# Tuning a minibinder against a mycobacterial recombinase

The surface covered by this binder was a mostly helical patch of leucine, isoleucine, valine and threonine side chains, bordered by charged residues. It belongs to a resolvase/invertase-type recombinase catalytic domain-containing protein from Mycobacteriaceae.

Target sequence, possibly a single domain of the protein: MTCILGYAAASAVGQNLEGQLAALSAEGVDPRRVFTDRVSETADRARAGLYAMLSYARSGDTVIVVALDRLGRSTAEVTRTIADLTDRGLRLRALREGLDTGTATGRVVAGILRGLAELDLQPHREPS

Starting minibinder, 84 residues: SRRRRRRRRFSRRQVERIVNRIIDDLEEYAGGRPSEELQEIFDLADELIDSMDDPDYARRYEEVLTELKLKVLEYLEKAARARQ

The binder met the target mainly through its first and third helices, which lay against the stretch from target Thr105 to Leu121. The third also reached target Thr75, Thr79 and Glu97. All structures and mutation effects here were computed, not measured. A script made each mutation on the best design so far, called the reference.

## Trial 1: Lysine 69 to glutamate

Changing binder lysine 69 to glutamate was predicted to be tolerated, and the reference stayed as it was. From the third helix, the lysine had touched target Thr75, Thr79 and Leu116 and formed a salt bridge with Asp120. Glutamate put a like charge near Asp120, but it hydrogen-bonded to Thr75 and rested against Ala76 and Leu116. The hydrogen bond may have offset the unfavorable charge.

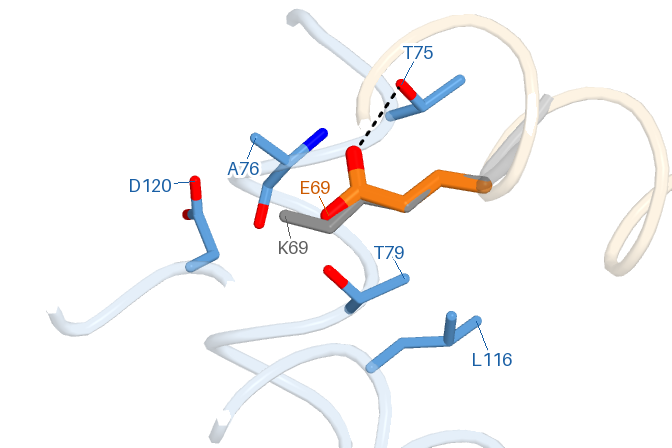
Binder lysine 69 (gray) to glutamate (orange), with target Thr75, Ala76, Thr79, Leu116 and Asp120 in blue. Each close-up shows one of several predicted models, with close polar atoms joined by dashes; some don't hold up in repeat predictions, and the text doesn't count them.

## Trial 2: Lysine 69 to valine

Mutating lysine 69 to valine made the design less likely to bind, by the model, and it was dropped. Valine still touched target Thr75 and Leu116 but gave up Thr79 and the salt bridge to Asp120. Unlike glutamate, it offered no hydrogen bond in return, which plausibly explained the cost in this setting.

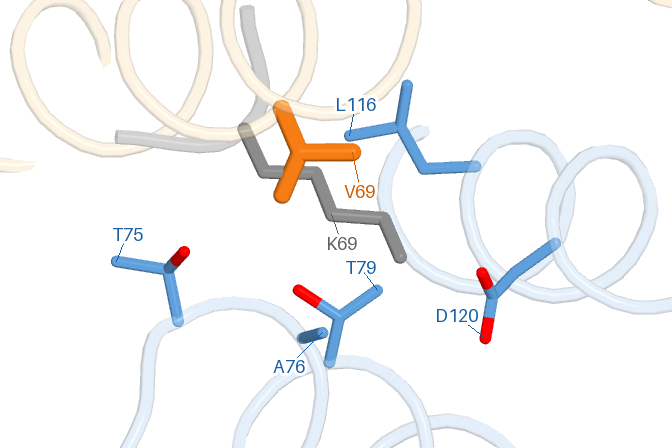
Binder lysine 69 to valine, beside target Thr75, Thr79, Leu116 and Asp120.

## Trial 3: Arginine 8 to lysine

Arginine 8 to lysine left predicted binding about the same and was not kept. This residue, in the binder's opening loop, had only grazed target Leu121 and Gln122, and lysine found no lasting partner. The charge was preserved, and there was apparently little contact to lose.

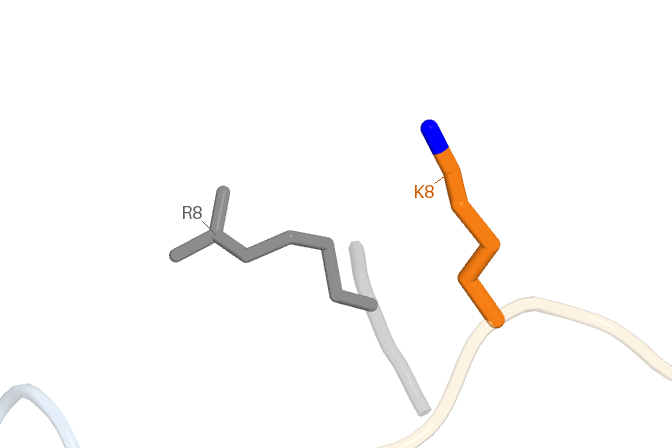
Binder arginine 8 to lysine, with the old binder overlaid on the new pose and no target residue near enough to draw.

## Trial 4: Leucine 70 to histidine

Leucine 70 to histidine was predicted to be neutral, so the reference held. The leucine, on the third helix, had leaned on target Thr75, whereas the more polar histidine hardly reached it. That contact seemed dispensable, although small shifts around binder Tyr61 and Leu65 accompanied its weakening.

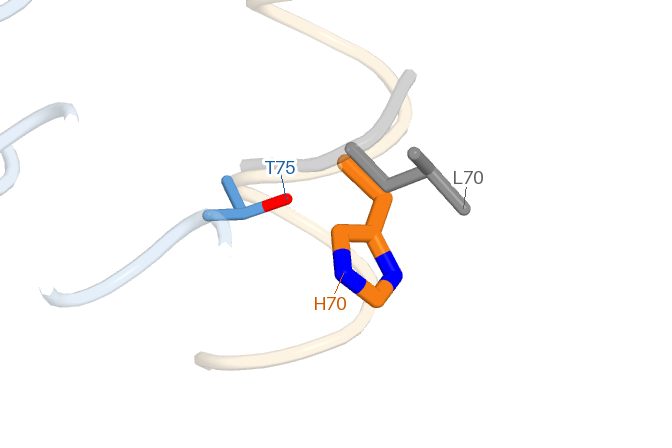
Binder leucine 70 to histidine, next to target Thr75.

## Trial 5: Arginine 5 to histidine

With arginine 5 changed to histidine, the design was about as likely to bind, by the model, and arginine stayed. Neither side chain held a steady contact with the target from this loop position. Binder Leu70 slipped off target Thr75, again at no evident cost.

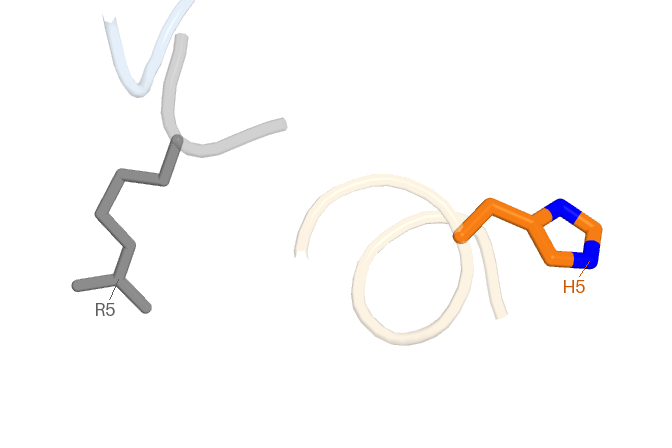
Binder arginine 5 to histidine, with the old binder superimposed on the new pose and no target residue in range.

## Trial 6: Valine 72 to threonine

Valine 72 to threonine was predicted to strengthen binding, and this design became the reference. Both side chains sat against target Leu116 from the third helix. Threonine has nearly the shape of valine, with a hydroxyl replacing a methyl, and that hydroxyl made no hydrogen bond to the target.

The differences lay elsewhere: binder Leu48 met target Leu119, binder Leu65 met target Asp120 and binder Gln84 met target Gly98, while binder Tyr61 left target Leu121. The gain may have come from a resettling of the helices, since the local contact did not explain it.

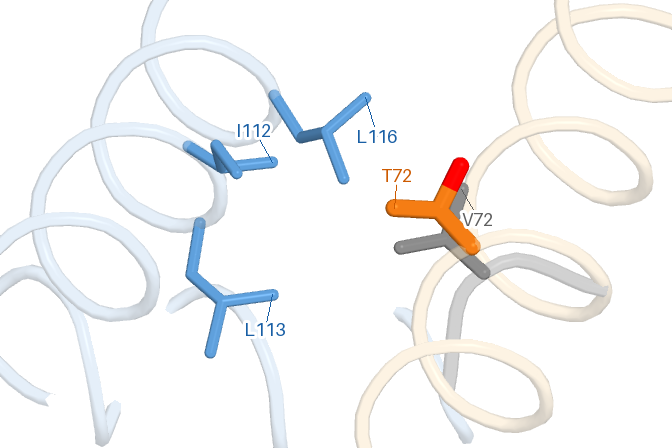
Binder valine 72 to threonine, with target Ile112, Leu113 and Leu116.

## Trial 7: Lysine 69 to valine, with Thr72

On the new reference, lysine 69 to valine was predicted to be severely damaging and was rejected. Lysine had touched target Thr79 and Leu116 and paired with Asp120, while valine touched only Thr75 and Leu116. Binder Gln84 also let go of target Gly98. An uncompensated loss of the salt bridge probably contributed, though the contacts did not clearly show why the penalty exceeded that in trial 2.

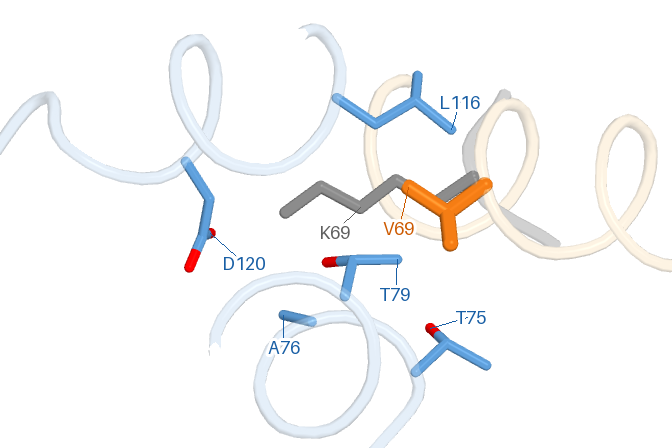
Lysine 69 to valine in the Thr72 binder, with target Thr75, Thr79, Leu116 and Asp120.

## Trial 8: Leucine 65 to tyrosine

Leucine 65 to tyrosine was predicted to weaken binding and was discarded. The tyrosine kept leucine's contacts with target Leu119 and Asp120, and it added packing on target Leu116 and a hydrogen bond to its backbone. However, its third-helix neighbors, binder Leu68 and Lys69, both lost Leu116, and the Lys69 salt bridge broke. The larger ring seemed to have won its contacts at their expense.

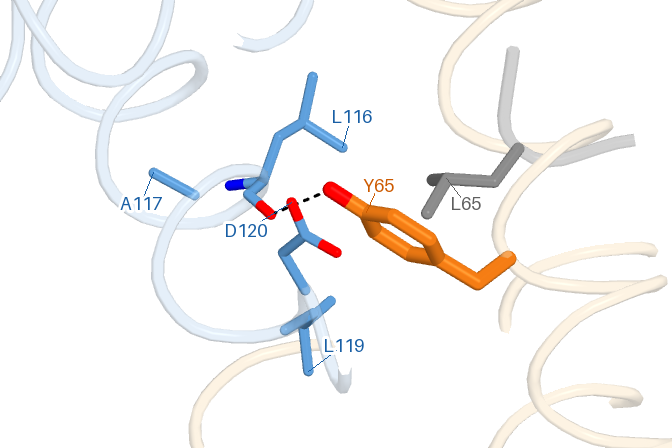
Binder leucine 65 to tyrosine, among target Leu116, Ala117, Leu119 and Asp120.

## Trial 9: Aspartate 25 to serine

Aspartate 25 to serine made no clear difference to predicted binding and was not carried forward. Either residue lay against target Ile112 from the first helix. The aspartate had no salt bridge to the target, so its charge was probably unnecessary beside this nonpolar side chain.

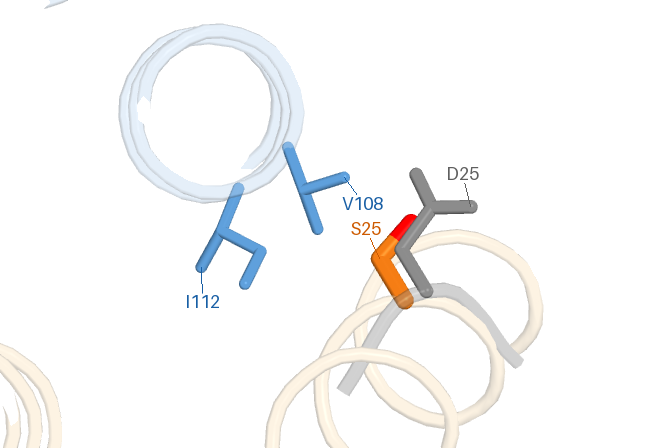
Binder aspartate 25 to serine, near target Val108 and Ile112.

## Trial 10: Phenylalanine 10 to valine

The mutation of phenylalanine 10 to valine left the design less likely to bind, by the model, so phenylalanine remained. Its ring had extended from the opening loop onto target Leu121. Valine merely brushed target Glu118 through Leu121 and was probably too short to pack there. Binder Tyr61 picked up Leu121, but evidently did not make up the loss.

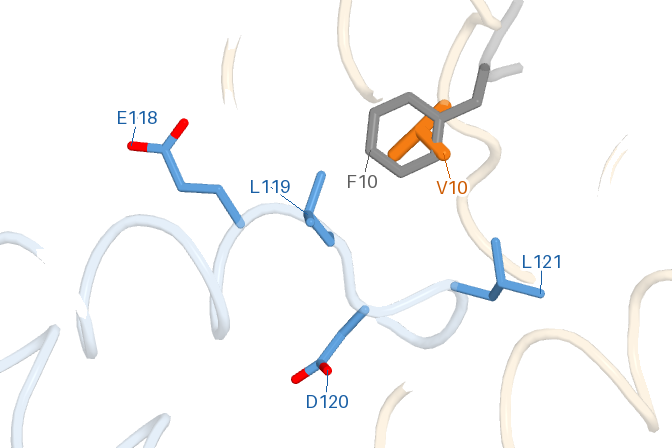
Binder phenylalanine 10 to valine, with target Glu118, Leu119, Asp120 and Leu121.

## Trial 11: Isoleucine 22 to tyrosine

Isoleucine 22 to tyrosine was predicted to be damaging and was set aside. Isoleucine had covered target Gly115 and Leu116, whereas tyrosine lay on Ile112 and Leu116. Binder Ile18, a turn away on the first helix, lost Gly115 as well. A glycine lets another helix approach closely, and the bulky ring may have spoiled that fit. A new salt bridge between binder Glu77 and target Arg96 did not rescue the design.

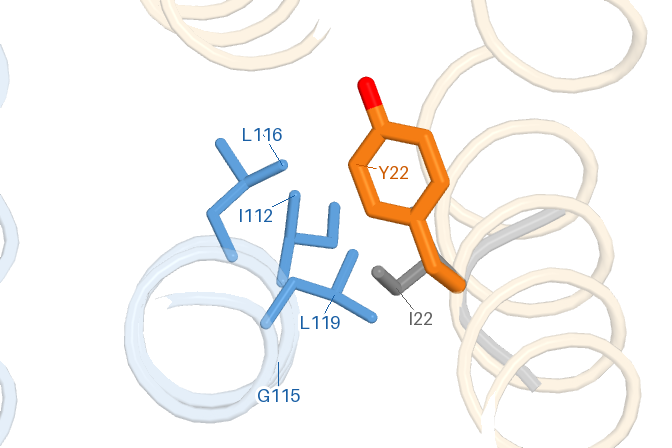
Binder isoleucine 22 to tyrosine, facing target Ile112, Gly115, Leu116 and Leu119.

## Trial 12: Leucine 73 to phenylalanine

Leucine 73 to phenylalanine was predicted to be advantageous and joined Thr72 in the reference. From the third helix, leucine had touched target Thr75 and Leu113. The ring kept Thr75 and exchanged Leu113 for the target's Leu68 and Val78, suggesting that it filled nonpolar space beyond leucine's reach.

Farther along, binder Arg81 formed a backbone-to-backbone hydrogen bond with target Glu97, and binder Gln84 settled against the same residue. At the other end, binder Arg8 met target His124. These changes may also have helped.

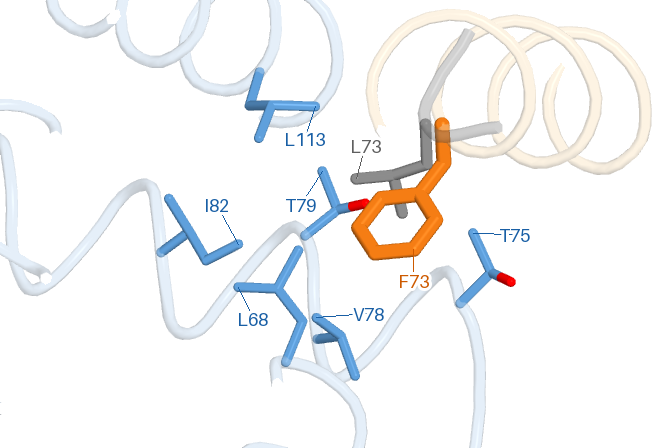
Binder leucine 73 to phenylalanine, with target Leu68, Thr75, Val78, Thr79, Ile82 and Leu113.

## Trial 13: Arginine 2 to leucine

Predicted binding weakened when arginine 2 was changed to leucine, and the mutation was dropped. Neither residue engaged the target consistently from the start of the chain. Binder Phe10 lost target Leu121 and binder Gln84 lost its hold on target Glu97, but the contacts did not reveal how position 2 could cause this.

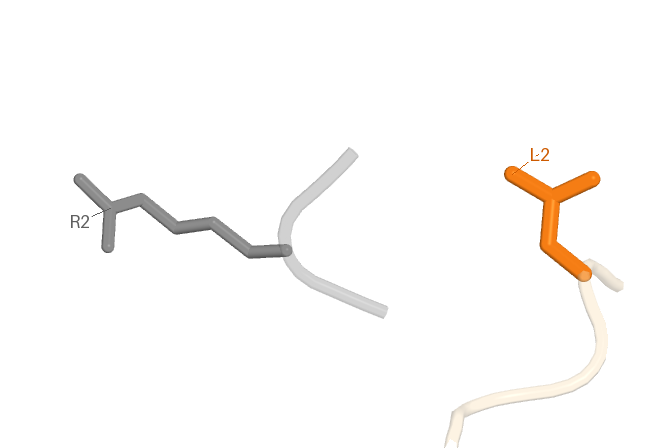
Binder arginine 2 to leucine, with the old binder laid over the new pose and no target residue close enough to show.

## Trial 14: Leucine 26 to phenylalanine

Leucine 26 to phenylalanine made the design far less likely to bind, by the model, and the reference was unchanged. Leucine had sat on target Ile112 from the first helix, but the ring only skimmed Val108. The binder shifted on the target, and its Leu76 came away from target Ile112 and Leu113. In contrast to position 73, this site apparently had no room for an aromatic side chain.

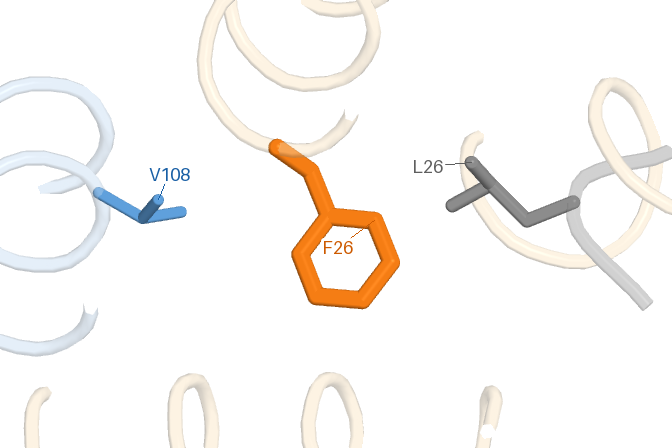
Binder leucine 26 to phenylalanine near target Val108, with the old binder overlaid on the new pose.

## Trial 15: Lysine 69 to valine, with Thr72 and Phe73

In this background, lysine 69 to valine was predicted to strengthen binding, and it entered the reference. The lysine had still touched target Leu116 and paired with Asp120, but it had also come close to the like charge of target Arg80. Valine removed that repulsion and nestled against Thr79 and Leu116, where earlier it had met Thr75 and Leu116. Binder Leu65 regained target Asp120, and binder Leu70 touched target Thr75.

Only Phe73 separated this background from that of trial 7. The ring may have reseated the third helix so that lysine fitted less well and valine better.

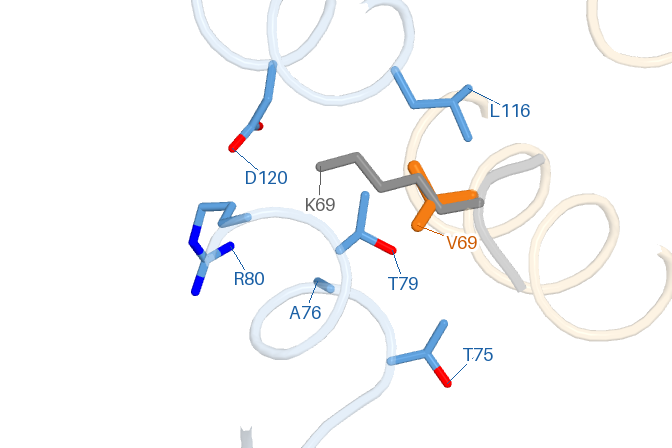
Lysine 69 to valine in the Thr72 and Phe73 binder, with target Thr75, Thr79, Arg80, Leu116 and Asp120.

## Trial 16: Phenylalanine 10 to leucine

Phenylalanine 10 to leucine was predicted to be tolerated, without displacing the reference. The ring had rested on target Leu121 and Gln122, and leucine found Leu119 instead as the binder's placement changed. Taken with the valine result on an earlier reference, this suggested that hydrophobic reach mattered more here than aromaticity.

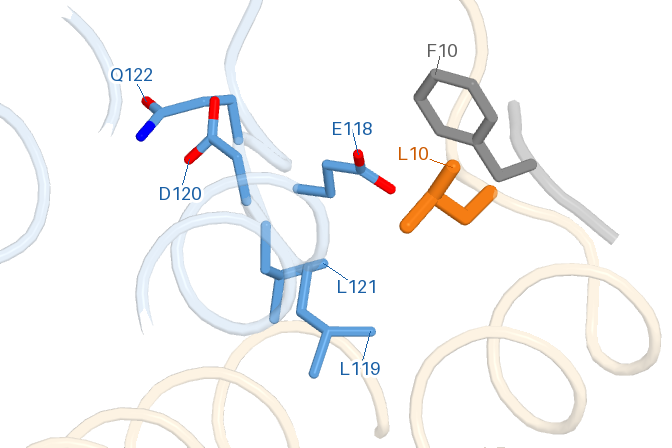
Binder phenylalanine 10 to leucine, alongside target Glu118 through Gln122.

## Trial 17: Tyrosine 57 to serine

Tyrosine 57 to serine had little effect on predicted binding and was not adopted. Neither residue kept contact with the target from this part of the third helix, which probably explained why so large a change in size mattered so little.

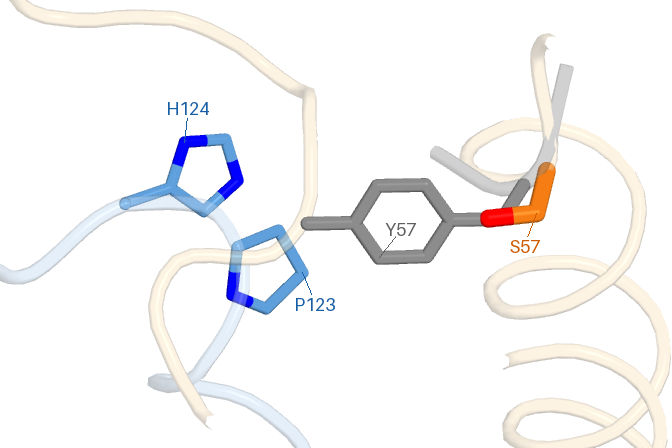
Binder tyrosine 57 to serine, with target Pro123 and His124.

## The resulting design

The best design carried valine 72 to threonine, leucine 73 to phenylalanine and lysine 69 to valine. By the model, it was far more likely to bind than the starting design, and its interface was predicted with confidence.

Final sequence: SRRRRRRRRFSRRQVERIVNRIIDDLEEYAGGRPSEELQEIFDLADELIDSMDDPDYARRYEEVLTELVLKTFEYLEKAARARQ

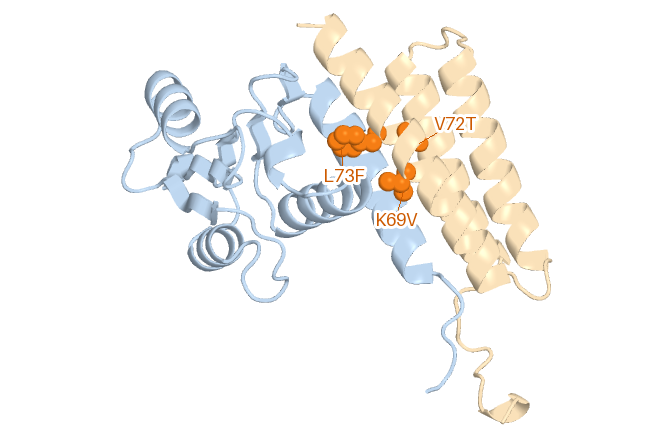
The final complex, with the target pale blue, the binder pale orange and the side chains that differ from the start as orange spheres.

## What this target wants from a binder

The predictions favored close nonpolar packing along target Ile112, Gly115, Leu116 and Leu119. Binder Ile22, Leu26 and Leu65 supplied it with aliphatic side chains, and the aromatic replacement tried at each was predicted to be damaging, most of all at 26. Binder Ile18, Leu68 and Leu76, the salt bridge from binder Arg21 to target Glu118, and the hydrogen bond from binder Tyr61 to the backbone of target Leu119 also lined this face, but went untested.

Extra bulk was favored at binder position 73, where phenylalanine reached target Leu68 and Val78. Threonine was preferred to valine at 72, and position 10 accepted phenylalanine or leucine more readily than valine. The mutations at 5, 8, 25, 57 and 70 mattered little, although Arg2 showed that a residue without contacts was not always free to change.

Position 69 depended on its surroundings. With Leu73, the predictions favored a side chain that made a salt bridge or hydrogen bond there, and with Phe73 they favored valine. They therefore argued for keeping Val69 and Phe73 together, and for avoiding large rings where the binder already fitted closely against the target.